Designing an antibody against a nuclear transport factor 2 family protein

The target is a nuclear transport factor 2 family protein from Gammaproteobacteria: MTSNNALIESFKCGYQDLLKTDCSQLDLFYAQDLLFKDPIHEIRGLVALEDYLINLSSELQECRFEYLDQLISDQAAYIKWVMHFRHPKLGSKLIDVRGVSHLKWTDKIDFHEDFYDMGAMLYEQVPLIGSVTQWLKQRLAN

The starting antibody Fv, with heavy (HC) and light (LC) chains each numbered sequentially: VH: QVQLVQSGAEVKKPGSSVKVSCKVSGGSFNRYYTNWVRQAPGQGLEWMGRIIARFGIINYAQKFQGRVTITADESTSTAYMELSSLRSEDTAVYYCARSWGIAGLDIWGQGTMVTVSS VL: DIQMTQSPSSLSASVGDRVTITCQASQDIYDYLNWYQHKPGKAPNLLISDADTLQTGVPSRFSGSGSGTHFTFTISSLQPEDIATYYCQHQVNGSSATFGQGTKLEIK

This is the structural model for those sequences.
Amino acid sequence: MTSNNALIESFKCGYQDLLKTDCSQLDLFYAQDLLFKDPIHEIRGLVALEDYLINLSSELQECRFEYLDQLISDQAAYIKWVMHFRHPKLGSKLIDVRGVSHLKWTDKIDFHEDFYDMGAMLYEQVPLIGSVTQWLKQRLAN
Amino acid sequence: QVQLVQSGAEVKKPGSSVKVSCKVSGGSFNRYYTNWVRQAPGQGLEWMGRIIARFGIINYAQKFQGRVTITADESTSTAYMELSSLRSEDTAVYYCARSWGIAGLDIWGQGTMVTVSS
Amino acid sequence: DIQMTQSPSSLSASVGDRVTITCQASQDIYDYLNWYQHKPGKAPNLLISDADTLQTGVPSRFSGSGSGTHFTFTISSLQPEDIATYYCQHQVNGSSATFGQGTKLEIK
Repeated sequence: MTSNNALIESFKCGYQDLLKTDCSQLDLFYAQDLLFKDPIHEIRGLVALEDYLINLSSELQECRFEYLDQLISDQAAYIKWVMHFRHPKLGSKLIDVRGVSHLKWTDKIDFHEDFYDMGAMLYEQVPLIGSVTQWLKQRLAN
Repeated sequence: QVQLVQSGAEVKKPGSSVKVSCKVSGGSFNRYYTNWVRQAPGQGLEWMGRIIARFGIINYAQKFQGRVTITADESTSTAYMELSSLRSEDTAVYYCARSWGIAGLDIWGQGTMVTVSS
Repeated sequence: DIQMTQSPSSLSASVGDRVTITCQASQDIYDYLNWYQHKPGKAPNLLISDADTLQTGVPSRFSGSGSGTHFTFTISSLQPEDIATYYCQHQVNGSSATFGQGTKLEIK
């Protein structure tokens, strides 16, 4: 594998099942000063990200990533995925959420931003609000 | 290299409480679960609860909710389990064991015999 | 809570036999299922994590498989030192981390 391909495969392997992730080995692919972002979080530094991931995984019953596609350049990558997760406060049903990770690096990943479908993750799992969301999505798609 | 060392055996009367300690040495404490598991004579293993000290995350088995209190002291790398309103059926060996996330309980303490006699 | 039903409850086999123990979960737990060996007078010992991941130092005659609700633990060739009680267990969040009732294994 090329150096960039090996970095991205290490990242994908580390996140394939979040509940099995050894957070002490995230420095194999993350820089110490990385910036992590998603629709509702901004986390600076690897120690803070490790703490966030440990805390998040303690709430989840299942959290796996199915990798669909990727584009890798000299200093950046986009990885398309589906996250399959269960949360006891969301009914303990398997929920699928589509998303994309935007990664940047110099030597190790120093920028990671996730884009994902907040509707599928949160709003559609709430009774009443979820039914309205699904009804509206179906009307807009037709 | 990582060791979990528990406090010594105890004899208690019904209605009292017991507090068992579990000190972690030779490795990390704060980000691991410390689990509490017991085995009564002739019975199977029974999970009681767990704690991650760094985040103050505590989970209790439904059977013990209201009777068990699990705490941790980060400065001494020690977890504690206190079981109140003791009954004779609480006579058991009590273990602490650590786990990383959802993974199995990989390192166990030596066990603490608690005898509840009327 | 998620209930674990383990079978058989006891088992007698000869040295060299293939031994199989099963564990059924009341809900889908994916592959988050662990197997332990518990010998008299000792603390329990983790043999297999995540349904099929053999722990360091555990002999290769031990194996596990399964996902979802049905799991299998196998000893390919029973040895005299394998006399113990074996437990399955899950640690799925939002539920008590439940052990199966145990399987007592004896050598004929």

All structures and outcomes here come from computation, and none from measurement.

Trial 1. What does LC Gly94→Asn do to the starting design?

Prediction: It is expected to weaken binding greatly and is dropped. In CDR-L3, glycine only grazes target Gln61 and Pro88, whereas asparagine rests against target Glu59 and Pro88 and hydrogen-bonds to the Glu59 backbone. These added contacts do not explain the loss.

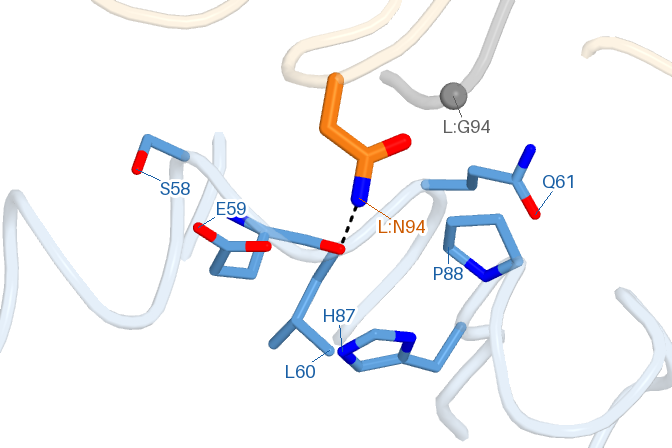
LC Gly94→Asn, with the old residue gray, the new one orange, and target residues including Glu59 and Pro88 blue. Only one of the repeated predictions is pictured each time, with dashes for its possible hydrogen bonds; the text follows the consensus of the predictions, so the two can differ.

Trial 2. What if HC Ser28→Thr accompanies LC Gly94→Asn?

Prediction: The pair comes out far behind the start. HC Ser28, in CDR-H1, has no lasting target contact to lose, and the new complex is too uncertain to show a cause.

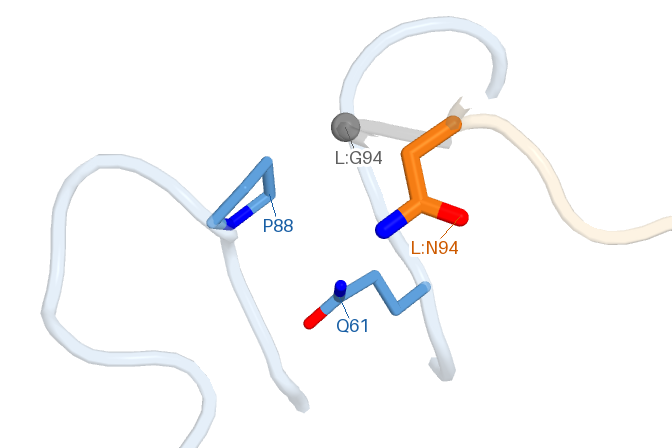
LC Gly94→Asn beside target Gln61 and Pro88.

Trial 3. How do LC Asp28→Ile and LC Tyr32→Asp fare in CDR-L1?

Prediction: A much weaker binder is expected, so the start stays. LC Asp28 forms a salt bridge with target Arg86, while LC Tyr32 hydrogen-bonds to target Asp17 and lies against Leu19, Lys20 and Glu62. The variant cannot be placed reliably, but a carboxylate near two acidic residues plausibly brings repulsion.

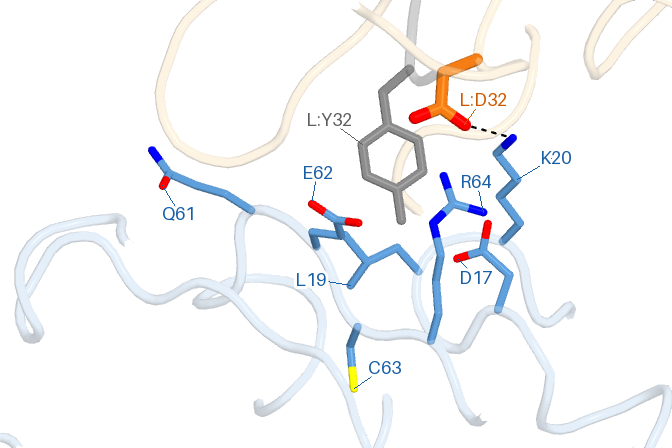
LC Tyr32→Asp among target Asp17, Leu19, Lys20 and Glu62.

Trial 4. What about LC Tyr30→Lys with LC Tyr32→Met in the same loop?

Prediction: This falls far behind the start. Two rings go, including LC Tyr30, which leans on target Glu62 and Arg64. Losing their flat surfaces may matter, though the new arrangement is unresolved.

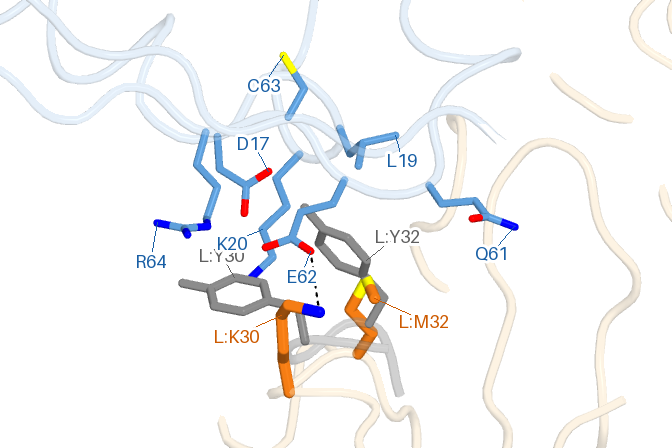
LC Tyr30→Lys and Tyr32→Met near target Asp17, Lys20, Glu62 and Arg64.

Trial 5. What follows from HC Phe55→Asn in CDR-H2?

Prediction: The change is predicted to strengthen binding and gives the best design so far. Phenylalanine lies against target Asp51 and Ile54. Asparagine still touches Ile54 and hydrogen-bonds to target Asn55 and the Asp51 backbone, so an amide seems to suit this partly polar helix. Elsewhere, HC Ile102 gains a backbone hydrogen bond with target Leu19.

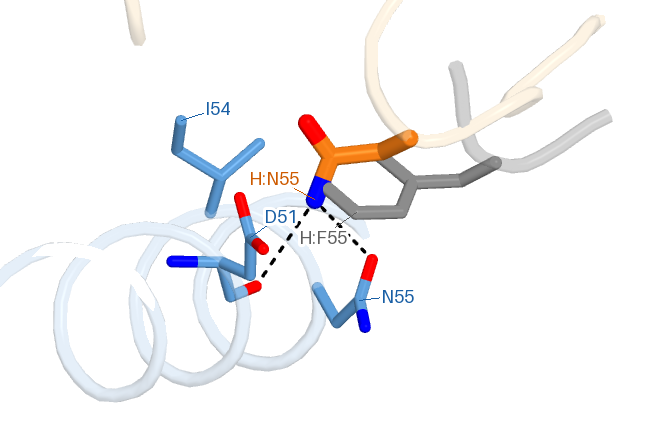
HC Phe55→Asn beside target Asp51, Ile54 and Asn55.

Trial 6. What happens on adding HC Ile57→Lys, HC Ile102→Ala and LC Gly94→Asn?

Prediction: The design comes out behind and is set aside. HC Lys57 gains a salt bridge to target Glu59 but gives up isoleucine's contacts with target Ile54 and Asn55. In CDR-H3, alanine keeps the backbone bond to target Leu19 without the packing, and LC Asn94 again reaches target Glu59. Lost nonpolar contact may outweigh the gains.

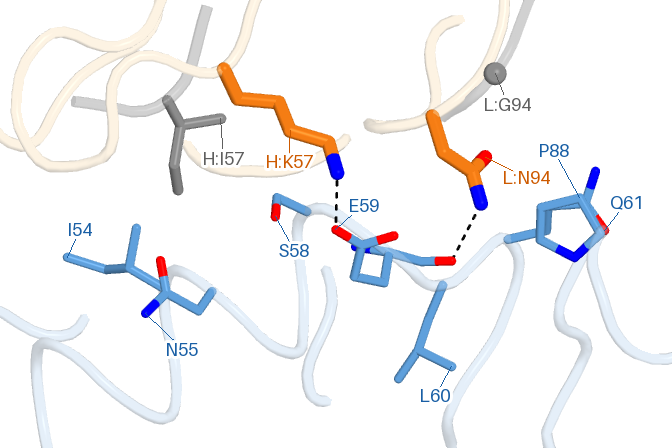
HC Ile57→Lys and LC Gly94→Asn near target Ser58, Glu59 and Pro88.

Trial 7. How does LC Tyr30→Ser compare with the best design so far?

Prediction: The two are about level, and tyrosine stays. A hydrogen bond to target Arg64 replaces ring contacts with Glu62 and Arg64, suggesting that this ring is dispensable.

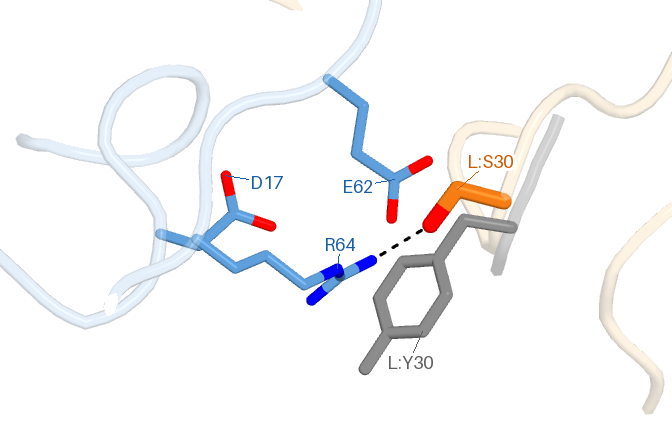
LC Tyr30→Ser with target Asp17, Glu62 and Arg64.

Trial 8. What comes of HC Asn55→Phe, HC Ile102→Val and LC Gly94→Asn together?

Prediction: A stronger binder is expected, and all three carry forward. Phenylalanine trades hydrogen bonds for packing across target Asp51, Ile54 and Asn55. Valine keeps both kinds of contact with target Leu19 and also touches Lys20, while LC Asn94 bonds to the target Glu59 backbone. HC Phe55 and LC Asn94 each lose an earlier single comparison, so context may matter, but no change is isolated here.

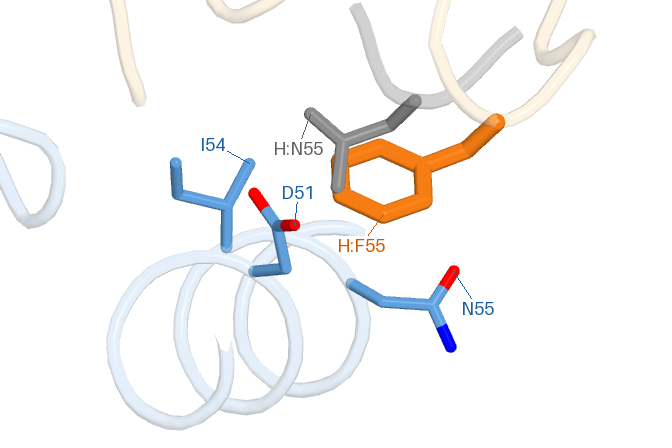
HC Asn55→Phe beside target Asp51, Ile54 and Asn55.

Trial 9. Where do HC Arg54→Asn, HC Trp100→Asn and LC Asn93→Thr lead?

Prediction: They are predicted to weaken binding sharply and are discarded. HC Arg54's salt bridge to target Asp51 becomes a neutral hydrogen bond, and HC Trp100's bond to the target Lys20 backbone disappears. Threonine preserves a bond to the target Ser57 backbone, so the HC changes look the likelier cause.

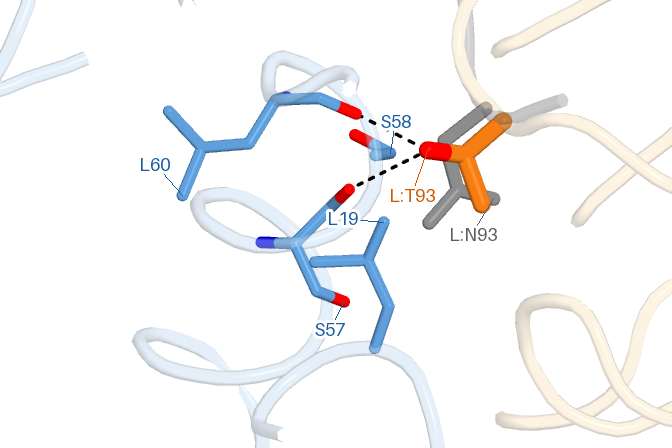
LC Asn93→Thr among target Leu19, Ser57, Ser58 and Leu60.

Trial 10. What is the effect of HC Ile52→Leu with HC Ile57→Lys in CDR-H2?

Prediction: The pair comes out ahead, making a new best design so far. Both isoleucines only skim the target. Leucine settles against target Ile54, while lysine hydrogen-bonds to target Asn55 and Ser58 and pairs with Glu59. Each seems matched to its patch, though their shares cannot be separated.

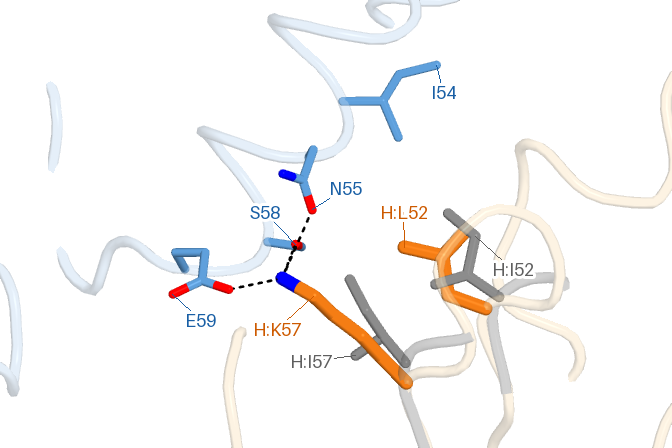
HC Ile52→Leu and Ile57→Lys with target Ile54, Asn55, Ser58 and Glu59.

Trial 11. How do HC Tyr33→Thr, HC Lys57→His and LC Asn94→Asp perform?

Prediction: They land far behind, and none is kept. Histidine retains lysine's hydrogen bonds but lacks its salt bridge to target Glu59. Aspartate touches target Pro88 and puts negative charge where asparagine brushes Glu59, so a poorer charge match is plausible. Threonine loses a faint contact with target Ser58.

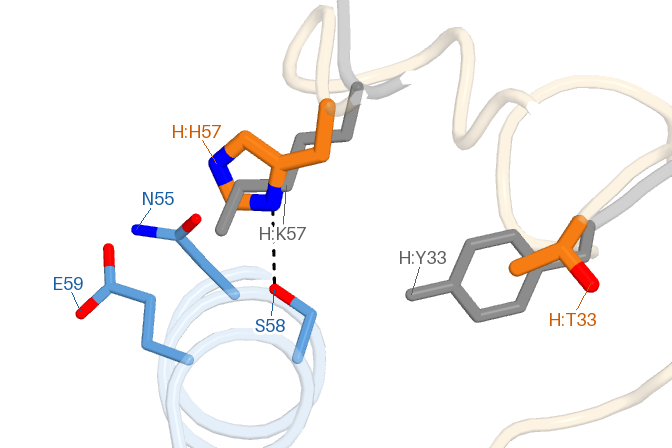
HC Lys57→His and Tyr33→Thr near target Asn55, Ser58 and Glu59.

Trial 12. What does HC Leu52→Phe do alone?

Prediction: It is expected to weaken binding, so leucine remains. Both side chains contact target Ile54, but HC Arg31 loses its bond to the target Val47 backbone. The bulkier ring may shift the fit.

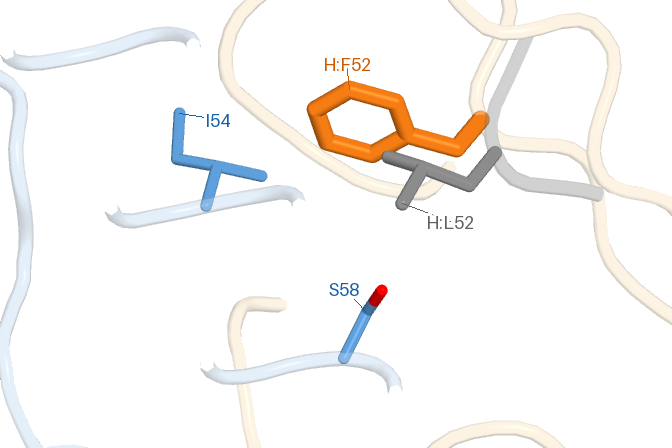
HC Leu52→Phe beside target Ile54 and Ser58.

Trial 13. What if HC Tyr32→Ala, LC Tyr32→Arg and LC Asn93→Ile are combined?

Prediction: This is expected to be a far weaker binder and is dropped. Alanine removes hydrogen bonds to target Asp22 and Ser24, and isoleucine removes those to the target backbone at Ser57 and Leu60. Arginine replaces ring contacts with salt bridges to target Asp17 and Glu62, but sits near the like-charged target Arg64. The new bridges apparently cannot cover these costs.

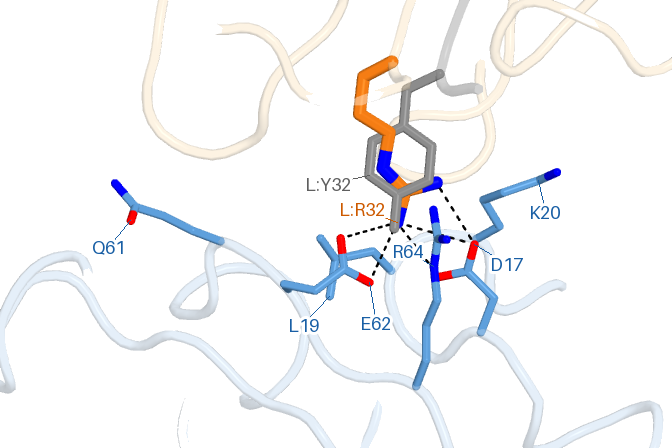
LC Tyr32→Arg among target Asp17, Glu62 and Arg64.

Trial 14. What results from HC Phe55→Arg with HC Trp100→Val?

Prediction: Modelled binding weakens greatly, and neither is retained. Arginine bonds to the target Asp51 backbone but, unlike phenylalanine or asparagine, misses Ile54. Valine still touches target Asp22 but has no indole NH to offer the Lys20 backbone. Either loss could contribute.

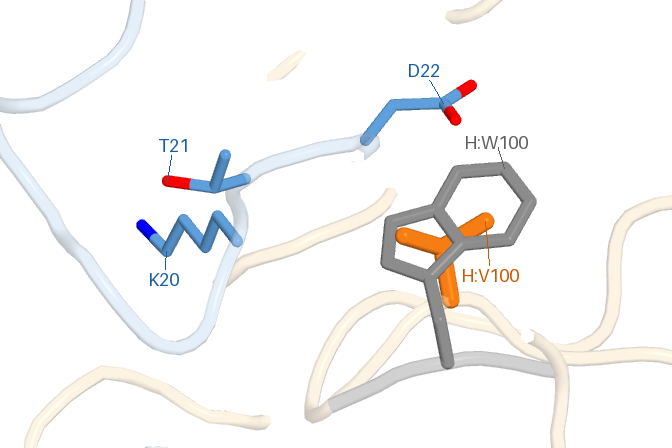
HC Trp100→Val beside target Lys20, Thr21 and Asp22.

Trial 15. How does HC Gly101→Ala fare in CDR-H3?

Prediction: Expected binding is essentially unchanged, and glycine stays. The added methyl turns a glancing touch on target Leu19 into packing, with no evident benefit.

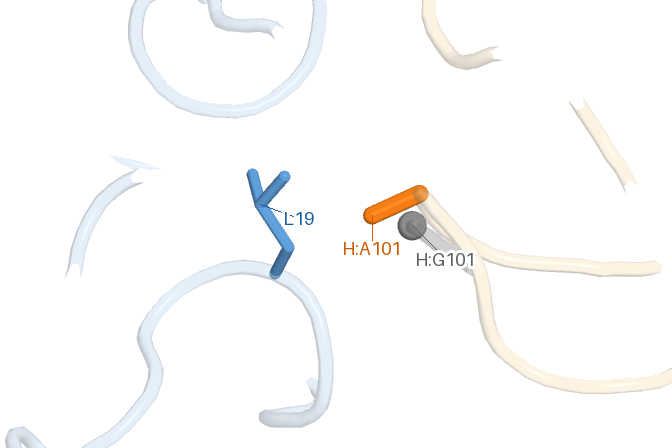
HC Gly101→Ala next to target Leu19.

Trial 16. What about HC Trp100→Asp, LC Tyr30→Asp and LC Asp50→Tyr?

Prediction: The combination comes out far behind and is not adopted. Tryptophan's bond to the target Lys20 backbone is lost, and repulsion seems likely, with HC Asp100 near target Asp22 and LC Asp30 near target Glu62. In CDR-L2, tyrosine touches target Lys20, as aspartate does.

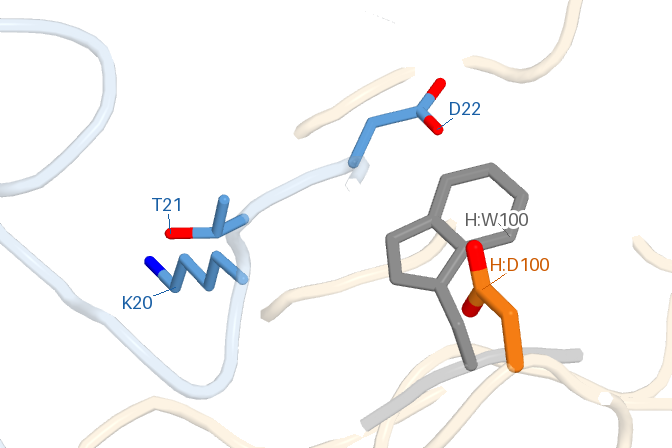
HC Trp100→Asp beside target Lys20, Thr21 and Asp22.

The overall best design comes from trial 10 and is predicted to bind far more strongly than the start. It carries HC Ile52→Leu, HC Ile57→Lys, HC Ile102→Val and LC Gly94→Asn: VH: QVQLVQSGAEVKKPGSSVKVSCKVSGGSFNRYYTNWVRQAPGQGLEWMGRILARFGKINYAQKFQGRVTITADESTSTAYMELSSLRSEDTAVYYCARSWGVAGLDIWGQGTMVTVSS VL: DIQMTQSPSSLSASVGDRVTITCQASQDIYDYLNWYQHKPGKAPNLLISDADTLQTGVPSRFSGSGSGTHFTFTISSLQPEDIATYYCQHQVNNSSATFGQGTKLEIK

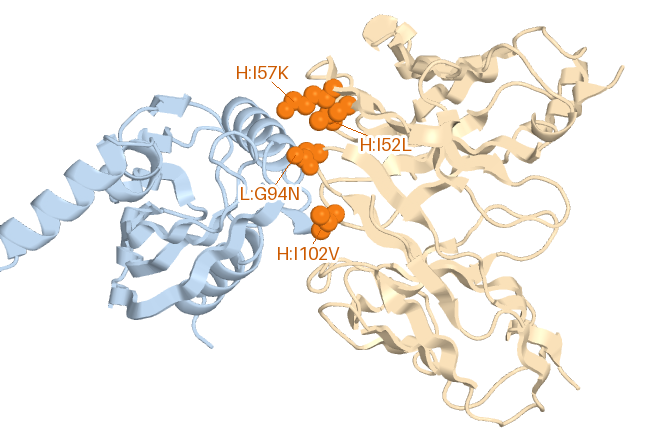
The final complex, with the target pale blue, the binder pale orange and side chains that differ from the start as orange spheres.

Along the target helix, the predictions favor positive side chains facing acidic ones: HC Arg31 at target Glu50 and Asp51, HC Arg54 at Asp51, and HC Lys57 at Glu59. They also favor covering target Ile54, with leucine rather than phenylalanine at HC 52 and, depending on context, phenylalanine or asparagine at HC 55.

From target Asp17 to Ser24, the favored design uses rings that can hydrogen-bond: HC Trp100, HC Tyr32 and LC Tyr32. HC Val102 supplies nonpolar contact with target Leu19, LC Asp31 pairs with target Lys20, and the LC Asn93 amide holds the target backbone at Ser57 and Leu60. Support for these comes from modelled contacts and combined changes only.

The predictions argue against removing those rings, adding acids beside target Asp17, Asp22, Glu59 or Glu62, and assuming that an extra contact makes a better design.